Biochemist: What is the target, and where is its site?

Structural biologist: It is an SRP54-type proteins GTP-binding domain-containing protein, possibly just one domain of it. The site is largely helical, with hydrophobic and polar side chains and an adjoining loop. All structures and binding changes here are computed, not measured.

Biochemist: The target sequence is: MTNEDFKYLNKHLETLSELKQSGYRCDSEIKRVLEAIHLTIFGEKIQPPSKRMKVVFNDVDKSLQEKFHKNAPKILLVNGSQRGKGKTTLLLRLSQENNIPLLVGAHQKVYKDLAKEKGISCTIISVNYLEGNHFPNGVYIDSTVTKDQLKTIKKLGIEIKGGFHHDEVLSSLV

The starting minibinder, 70 residues long, is: SEEREFISLGINTIENLLRLLKLDPSDEELRSFALELIDKLMELMPGDPEARKMLEEFKKEVEKRWKEVN

Predicted complex (target, then binder):
């Protein structure tokens, strides 16, 4: 990144802002310049906030949502004390919000029925059907996915965007 | 210095973002970018109280316009 590049982009932005203020239609040009400025300032070394927490789901515990966002894309280890806090509902709503499929290890019909009940439109896929599917946006991992299934998902090069896992040893999961 | 020039250019970017937000107050992407940039510049100049005050005023203006629309 150089200040010369940033200076050029700033002049371009100023010109486009003045044109828009005068009634010209230049929104796509403004977006391109703003994207270039964002890249110049934050670069690849400065990780942009991967997701700002813009959406708070009212039917999910607030503490759970915050913990998930703080730790994503890392899978959160959970135990019985977190039962009933809305983990499944959170994953379904995130799957819809971000257009990221939810992988389940069991009970696919139960999760589809829950999504329908809550009016959630998302893709729910069983880990038994990993072959023949492409996951360009990555996947969310439901707690029904076993440790061995997680290893298979990683071996296939499928990007994990977050999830939950039940493990009796909380420190040992990837 | 290059650091001061970078900060000056960042302030110019914020001023243009505020101009654009005046024209389109509900633009969430512009608002988010402005807030990100303000926070970044505050990190770069922790020992400059006049610049910090200016950036805090910009942040209030961004948040005020969001409240007026929503």
């Amino acid at each position: 990144m150089t200040n010369e590049d940033f200076k050029y982009l700033n002049k371009h932005l100023e010109t486009l802002s003045e044109l828009k203020q005068s009634g010209y239609r230049c929104d796509s040009e403004i977006k391109r310049v703003l994207e270039a400025i964002h890249l110049t300032i934050f670069g690849e070394k400065i990780q942009p906030p991967s997701k700002r927490m813009k959406v708070v789901f009212n039917d999910v515990d607030k503490s759970l949502q915050e913990k998930f966002h703080k730790n994503a894309p890392k899978i959160l280890l959970v135990n019985g004390s977190q039962r009933g806090k809305g983990k499944t509902t959170l994953l379904l709503r995130l799957s819809q919000e971000n257009n990221i499929p939810l992988l389940v290890g069991a009970h696919q019909k139960v999760y589809k029925d829950l999504a329908k009940e809550k009016g959630i439109s998302c893709t729910i896929i069983s880990v038994n059907y990993l072959e023949g599917n492409h996951f360009p946006n990555g996947v969310y991992i439901d707690s029904t996915v076993t440790k061995d299934q997680l290893k298979t998902i990683k071996k296939l090069g499928i990007e994990i965007k977050g999830g939950f896992h039940h493990d009796e040893v909380l420190s040992s999961l990837v | 210095s290059e650091e001061r020039e970078f900060i000056s250019l960042g302030i110019n970017t914020i001023e243009n973002l505020l101009r654009l937000l005046k024209l389109d107050p509900s633009d969430e992407e512009l608002r988010s970018f402005a807030l990100e940039l303000i926070d970044k510049l505050m990190e770069l100049m922790p020992g400059d109280p006049e610049a910090r005050k200016m950036l805090e005023e910009f942040k209030k203006e961004v948040e005020k316009r969001w409240k007026e629309v929503n």

What does E2K+L23V do to this binder?

Structural biologist: In its first helix, Glu2 has a backbone hydrogen bond with target Asn3, and Leu23 rests against target Lys20 and Gln21. Predicted binding is essentially unchanged, so the starting design remains the current lead. The pose shifts, but both replacements keep those contacts, and a backbone bond plausibly tolerates different side chains.

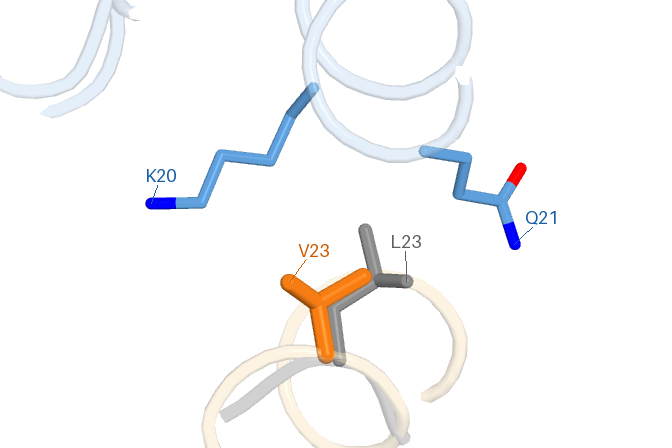
L23V is shown beside target Lys20 and Gln21, with the old side chain gray, the new one orange and target residues blue. These views use one predicted model apiece and draw its polar contacts as dashes; a bond that most other predictions lack is treated as absent in the text.

Biochemist: What about G10M+E15R+L30V+S32T?

Structural biologist: Binder Gly10, Leu30 and Ser32 only graze target Phe6, Leu34 and Arg52, respectively, while Glu15 has no steady partner. This mutant is predicted to improve binding and becomes the current lead. In a shifted pose, Met10 meets target Phe6 and Ile41, and binder Asn12 hydrogen-bonds to target Asn10. Added hydrophobic contact may help, but no substitution can be credited alone.

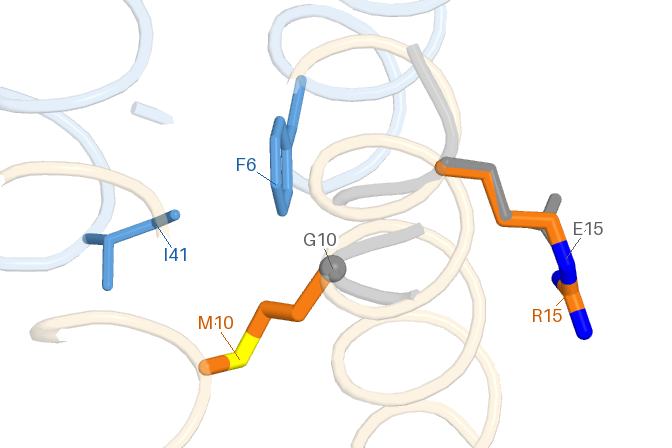
G10M and E15R are shown with target Phe6 and Ile41.

Biochemist: How does E3R+L9I+L23M fare?

Structural biologist: Binder Glu3 has no stable contact, Leu9 touches target Phe6, Lys7 and Asn10, and Leu23 touches target Lys20 and Gln21. Predicted binding holds level, and the current lead stays. Ile9 additionally reaches target Asn3, and Met23 target Ser17, but binder Asn12 loses its hydrogen bond. Gains and losses may cancel.

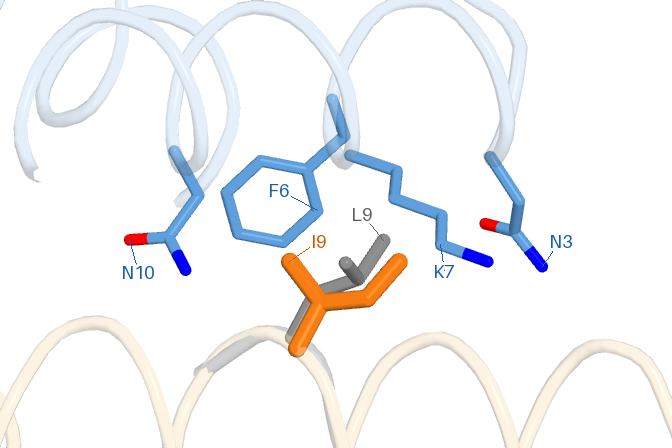
L9I is shown with target Asn3, Phe6, Lys7 and Asn10.

Biochemist: And R19Y+L23W+F33W+L37D?

Structural biologist: Binder Arg19 forms a salt bridge with target Glu18, and Leu23 meets target Lys20 and Gln21. In the second helix, Phe33 lies against target Leu34, Ile37, His38 and Phe42, and Leu37 against target Ile41. The set is predicted to impair binding severely and is dropped. No reliable pose emerges, so crowding by larger rings and a charge beside hydrophobic surface are only possible explanations.

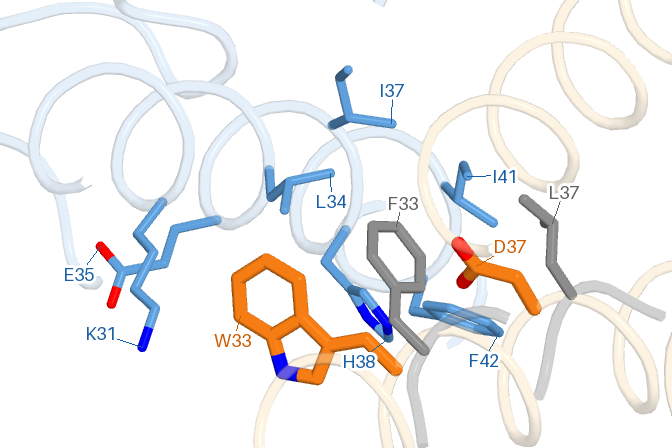
F33W and L37D are shown with target residues including Leu34, Ile37, His38, Ile41 and Phe42.

Biochemist: What happens with L20V+F33M?

Structural biologist: Binder Leu20 touches target Ser17 and Ile30, while Phe33 covers the patch around target Ile37. This pair is predicted to impair binding greatly and is not kept. The binder cannot be placed with confidence. Valine's shorter reach or the missing aromatic ring could loosen the packing.

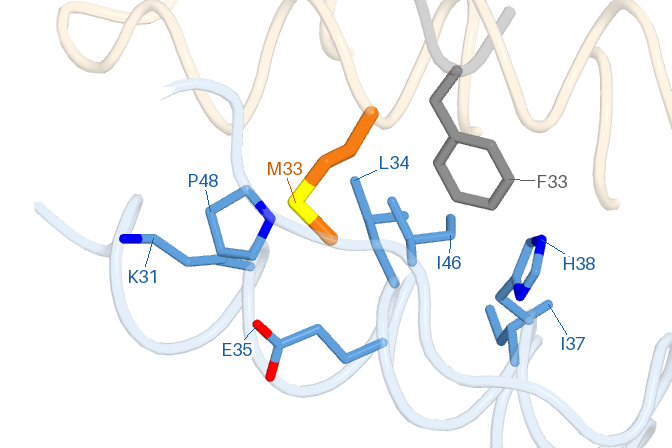
F33M is shown with target residues including Leu34, Ile37, His38 and Ile46.

Biochemist: What of L23Q+D24G?

Structural biologist: Binder Leu23 lies against target Lys20 and Gln21, and Asp24, in the following loop, brushes that lysine. These substitutions are predicted to impair binding sharply, so the current lead stands. There is no trustworthy pose to inspect, though glycine might make the end of the helix too flexible, and glutamine offers less nonpolar surface.

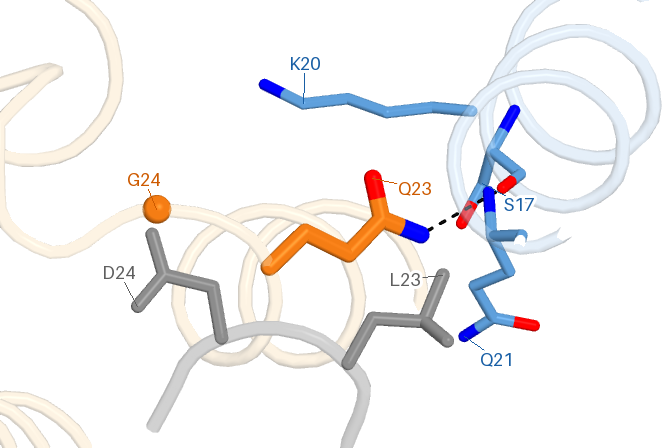
L23Q and D24G are shown with target Ser17, Lys20 and Gln21.

Biochemist: How about L9I+N12S?

Structural biologist: Binder Leu9 contacts target Phe6, Lys7 and Asn10, and binder Asn12 hydrogen-bonds to that same Asn10. The prediction is for similar binding, and the pair is set aside. Ser12 preserves the bond and Ile9 adds target Asn3, but binder Met10 loses target Ile41, perhaps offsetting the gain.

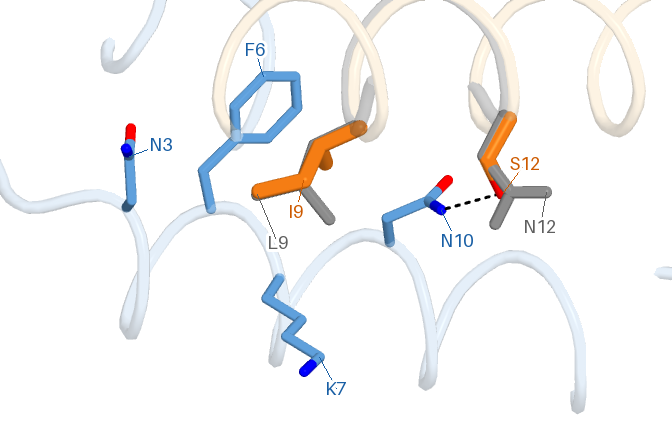
L9I and N12S are shown with target Asn3, Phe6, Lys7 and Asn10.

Biochemist: What does E5D+N16Y+L23K+F33H do?

Structural biologist: Binder Glu5 skims target Asn3 and Lys7, Asn16 touches target Leu13 and Glu14, Leu23 meets target Lys20 and Gln21, and Phe33 covers its hydrophobic patch. The combination is predicted to impair binding heavily and is discarded. The pose is uncertain. Histidine may be too polar for that patch, or the new lysine may repel target Lys20.

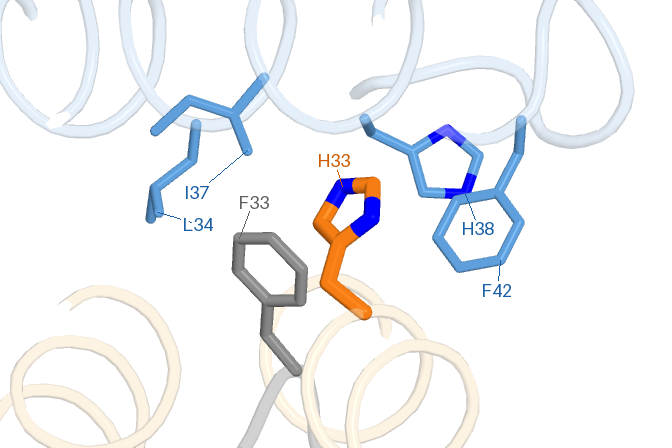
F33H is shown with target Leu34, Ile37, His38 and Phe42.

Biochemist: And M10Y+D24N?

Structural biologist: Binder Met10 sits against target Phe6 and Ile41, while Asp24 just reaches target Lys20. This mutant is predicted to impair binding markedly and goes no further. Tyr10 keeps methionine's partners, but Asn24 has no steady contact and the binder's own Phe6 loses target Ile41. The rigid tyrosine ring may displace its neighbor, although its effect is not isolated.

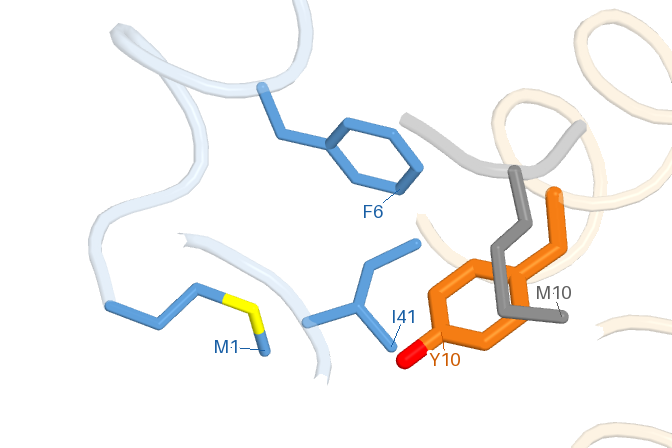
M10Y is shown with target Met1, Phe6 and Ile41.

Biochemist: What comes of L9I+M10G+N12S?

Structural biologist: Binder Leu9 and Asn12 both engage target Asn10, while Met10 touches target Phe6 and Ile41. Together these substitutions are predicted to improve binding, and all enter the current lead. Ile9 adds target Asn3, Ser12 keeps the hydrogen bond, and Gly10 hardly contacts target Phe6, which binder Thr13 now meets. Since L9I+N12S alone is neutral, restoring glycine makes the difference in this background, perhaps by letting the helix settle more closely.

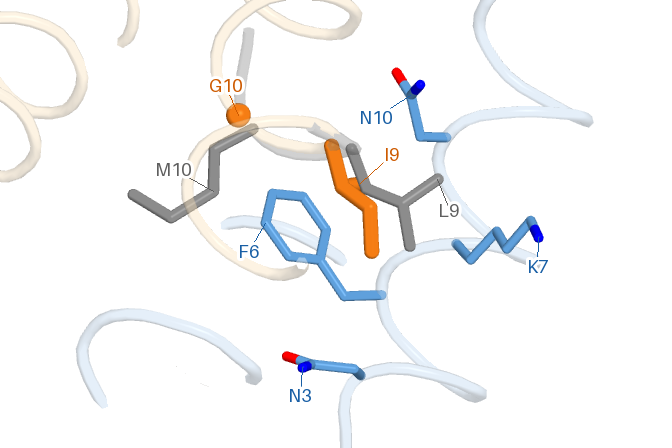
L9I and M10G are shown with target Asn3, Phe6, Lys7 and Asn10.

Biochemist: How does L18I+L23M+K59R compare?

Structural biologist: Of these binder residues, only Leu23 has steady partners, target Lys20 and Gln21. Computed binding is about the same, so the current lead is retained. The pose shifts and Met23 keeps both partners, while the other two conservative replacements still lack steady contact, which may explain the tolerance.

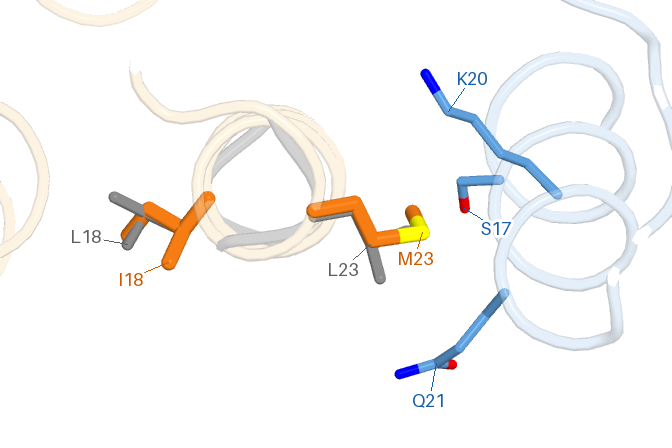
L23M and L18I are shown with target Ser17, Lys20 and Gln21.

Biochemist: What about T13F+R19I+E36W?

Structural biologist: Binder Thr13, Arg19 and Glu36 hydrogen-bond to target Asn10, Ser17 and His38, respectively. Replacing them is predicted to impair binding strongly, and the mutant is dropped. Phe13 reaches a broad surface including target Leu13, Leu34 and Ile37, but the pose shifts and those side-chain bonds disappear, with only a backbone bond to target Asn10 in their place. Extra hydrophobic contact apparently cannot make up for the lost polar fit.

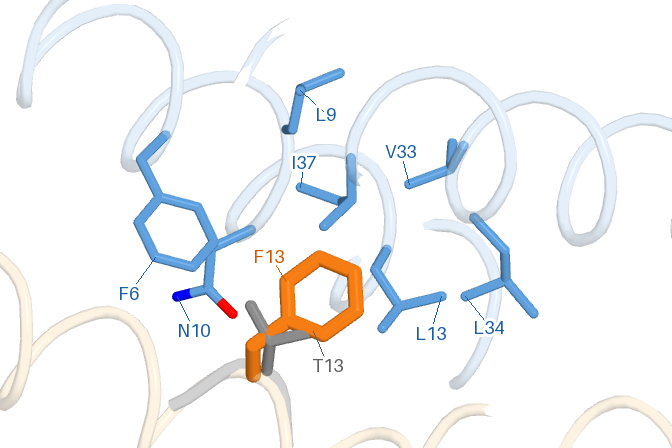
T13F is shown with target residues including Phe6, Asn10, Leu13, Leu34 and Ile37.

Biochemist: And I9A+S12I+E36Q+L37A?

Structural biologist: Binder Ile9 spans target Asn3, Phe6, Lys7 and Asn10. Ser12 and Glu36 hydrogen-bond to target Asn10 and His38, respectively, and Leu37 grazes target Ile41 and Phe42. This set is predicted to impair binding severely and is left behind. Ala9 covers less surface, while Ile12 and Gln36 lose those hydrogen bonds. Any of these losses could contribute.

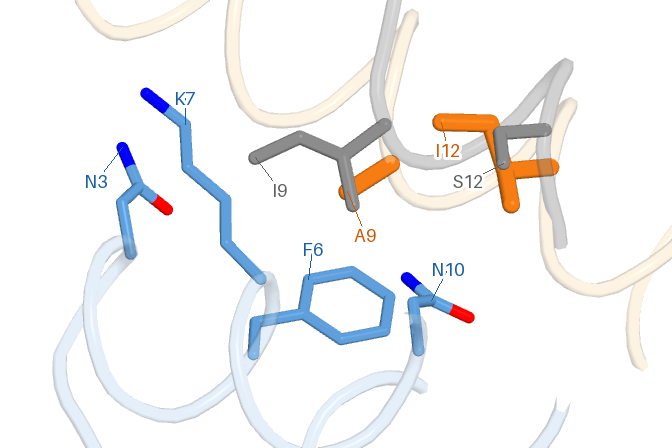
I9A and S12I are shown with target Asn3, Phe6, Lys7 and Asn10.

Biochemist: What happens with F33G+K40R?

Structural biologist: Binder Phe33 now contacts target Leu34, Ile37, His38, Ile41, Phe42 and Ile46, while Lys40 lies along target Ile41 and Phe42. The pair is predicted to impair binding, so the current lead stays. Gly33 has no lasting contact, and Arg40 retains only target Phe42. Losing the ring's packing is the likeliest cause.

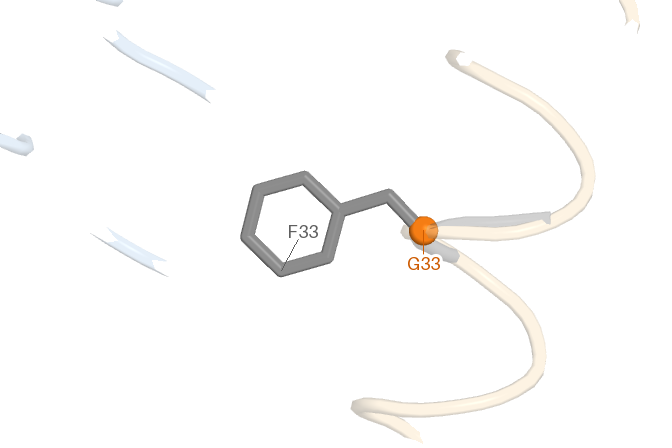
F33G is shown with no target residue close enough to be drawn.

Biochemist: How does E2L+R19Y fare?

Structural biologist: Binder Glu2 has its backbone bond with target Asn3, while Arg19 hydrogen-bonds to target Ser17 and touches Gln21. These substitutions are predicted to impair binding and are not carried forward. Leu2 keeps the backbone bond, Tyr19 bonds to target Gln21 instead of Ser17, and binder Ile9 loses target Asn10. Flexible arginine may suit this polar surface better than tyrosine.

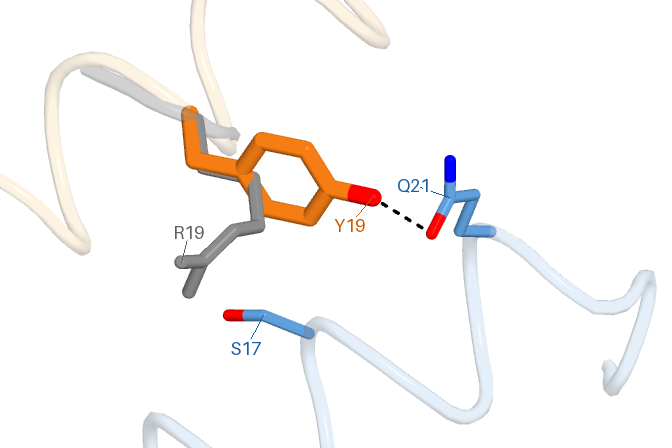
R19Y is shown with target Ser17 and Gln21.

Biochemist: What of I9L+R19E+L23V+E43K?

Structural biologist: Binder Ile9 touches target Asn3, Phe6, Lys7 and Asn10, Arg19 bonds to target Ser17, Leu23 meets target Lys20 and Gln21, and Glu43 has no steady partner. The mutant is predicted to impair binding greatly and is discarded. Leu9 loses target Asn10, Val23 keeps its partners, and Glu19 bonds to target Gln21 instead. The new negative charge may be unwelcome near target Glu18.

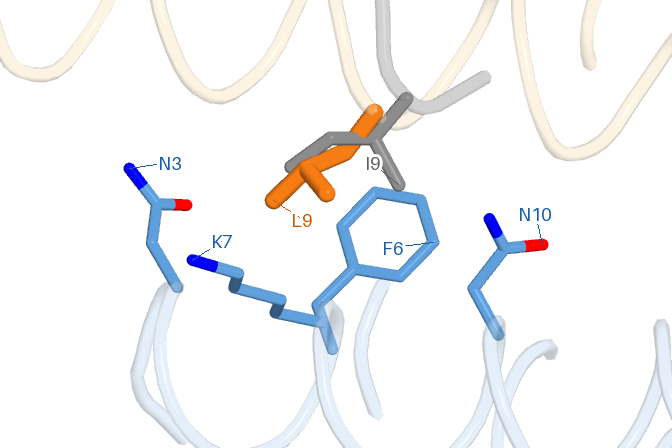
I9L is shown with target Asn3, Phe6, Lys7 and Asn10.

Biochemist: What does L23M+R65I do?

Structural biologist: Binder Leu23 rests on target Lys20 and Gln21, while Arg65, in the third helix, has no stable target contact. The pair is predicted to improve binding and joins the current lead. Met23 keeps the same partners, Ile65 gains none, and binder Glu28 gains a hydrogen bond to target Ser50. The local contacts do not explain the result, and other mutants containing L23M are neutral, so neither substitution earns sole credit.

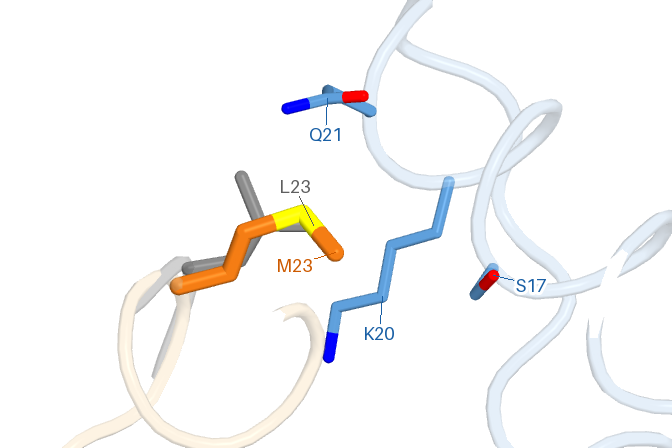
L23M is shown with target Ser17, Lys20 and Gln21.

Biochemist: Which design is best overall?

Structural biologist: That one, which carries L9I+N12S+E15R+L23M+L30V+S32T+R65I. These are predicted to improve binding greatly over the start, with a confidently modelled interface. Its sequence is: SEEREFISIGISTIRNLLRLLKMDPSDEEVRTFALELIDKLMELMPGDPEARKMLEEFKKEVEKIWKEVN

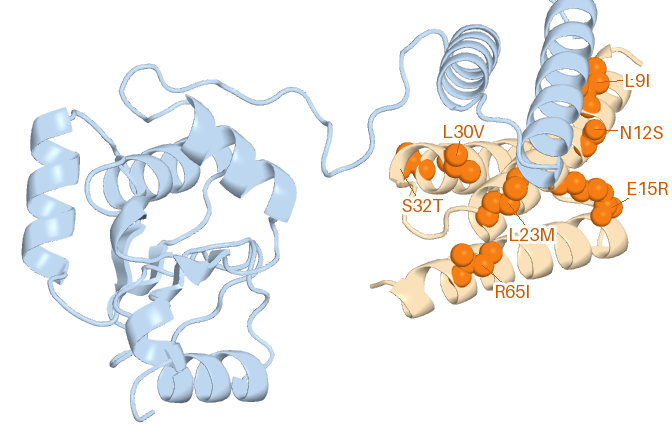
The whole final complex is shown with the target pale blue, the binder pale orange and side chains that differ from the start as orange spheres.

Biochemist: So what does this target want from a binder?

Structural biologist: The predictions favor two helices that combine hydrophobic packing with specific hydrogen bonds, though grouped substitutions leave most individual preferences as inferences. On the binder's first helix, Phe6 and a sizeable aliphatic residue such as Ile9 cover target Phe6, with glycine favored at binder position 10 alongside Ile9 and Ser12. Compact polar residues, Ser12, Thr13 and Asn16, converge on target Asn10. Farther along, Arg19 bonds to target Ser17, Leu20 reaches target Ile30, and a nonpolar residue such as Met23 lies against target Lys20 and Gln21.

On the second helix, they favor Phe33 on the patch around target Ile37, Glu36 bonded to target His38, and Lys40 along target Ile41 and Phe42. The binder's acidic Asp27, Glu28 and Glu29 engage target Lys31, Ser50 and Lys51, while Thr32 meets target Ile46 and Pro48.

The predictions disfavor mutants that replace binder Phe33 or Arg19, put aromatic bulk at positions 10, 13 or 16, give up the hydrogen bonds at 12 or 36, cut back the hydrophobic side chains at 9, 20 or 37, make 23 polar, or replace the loop's Asp24.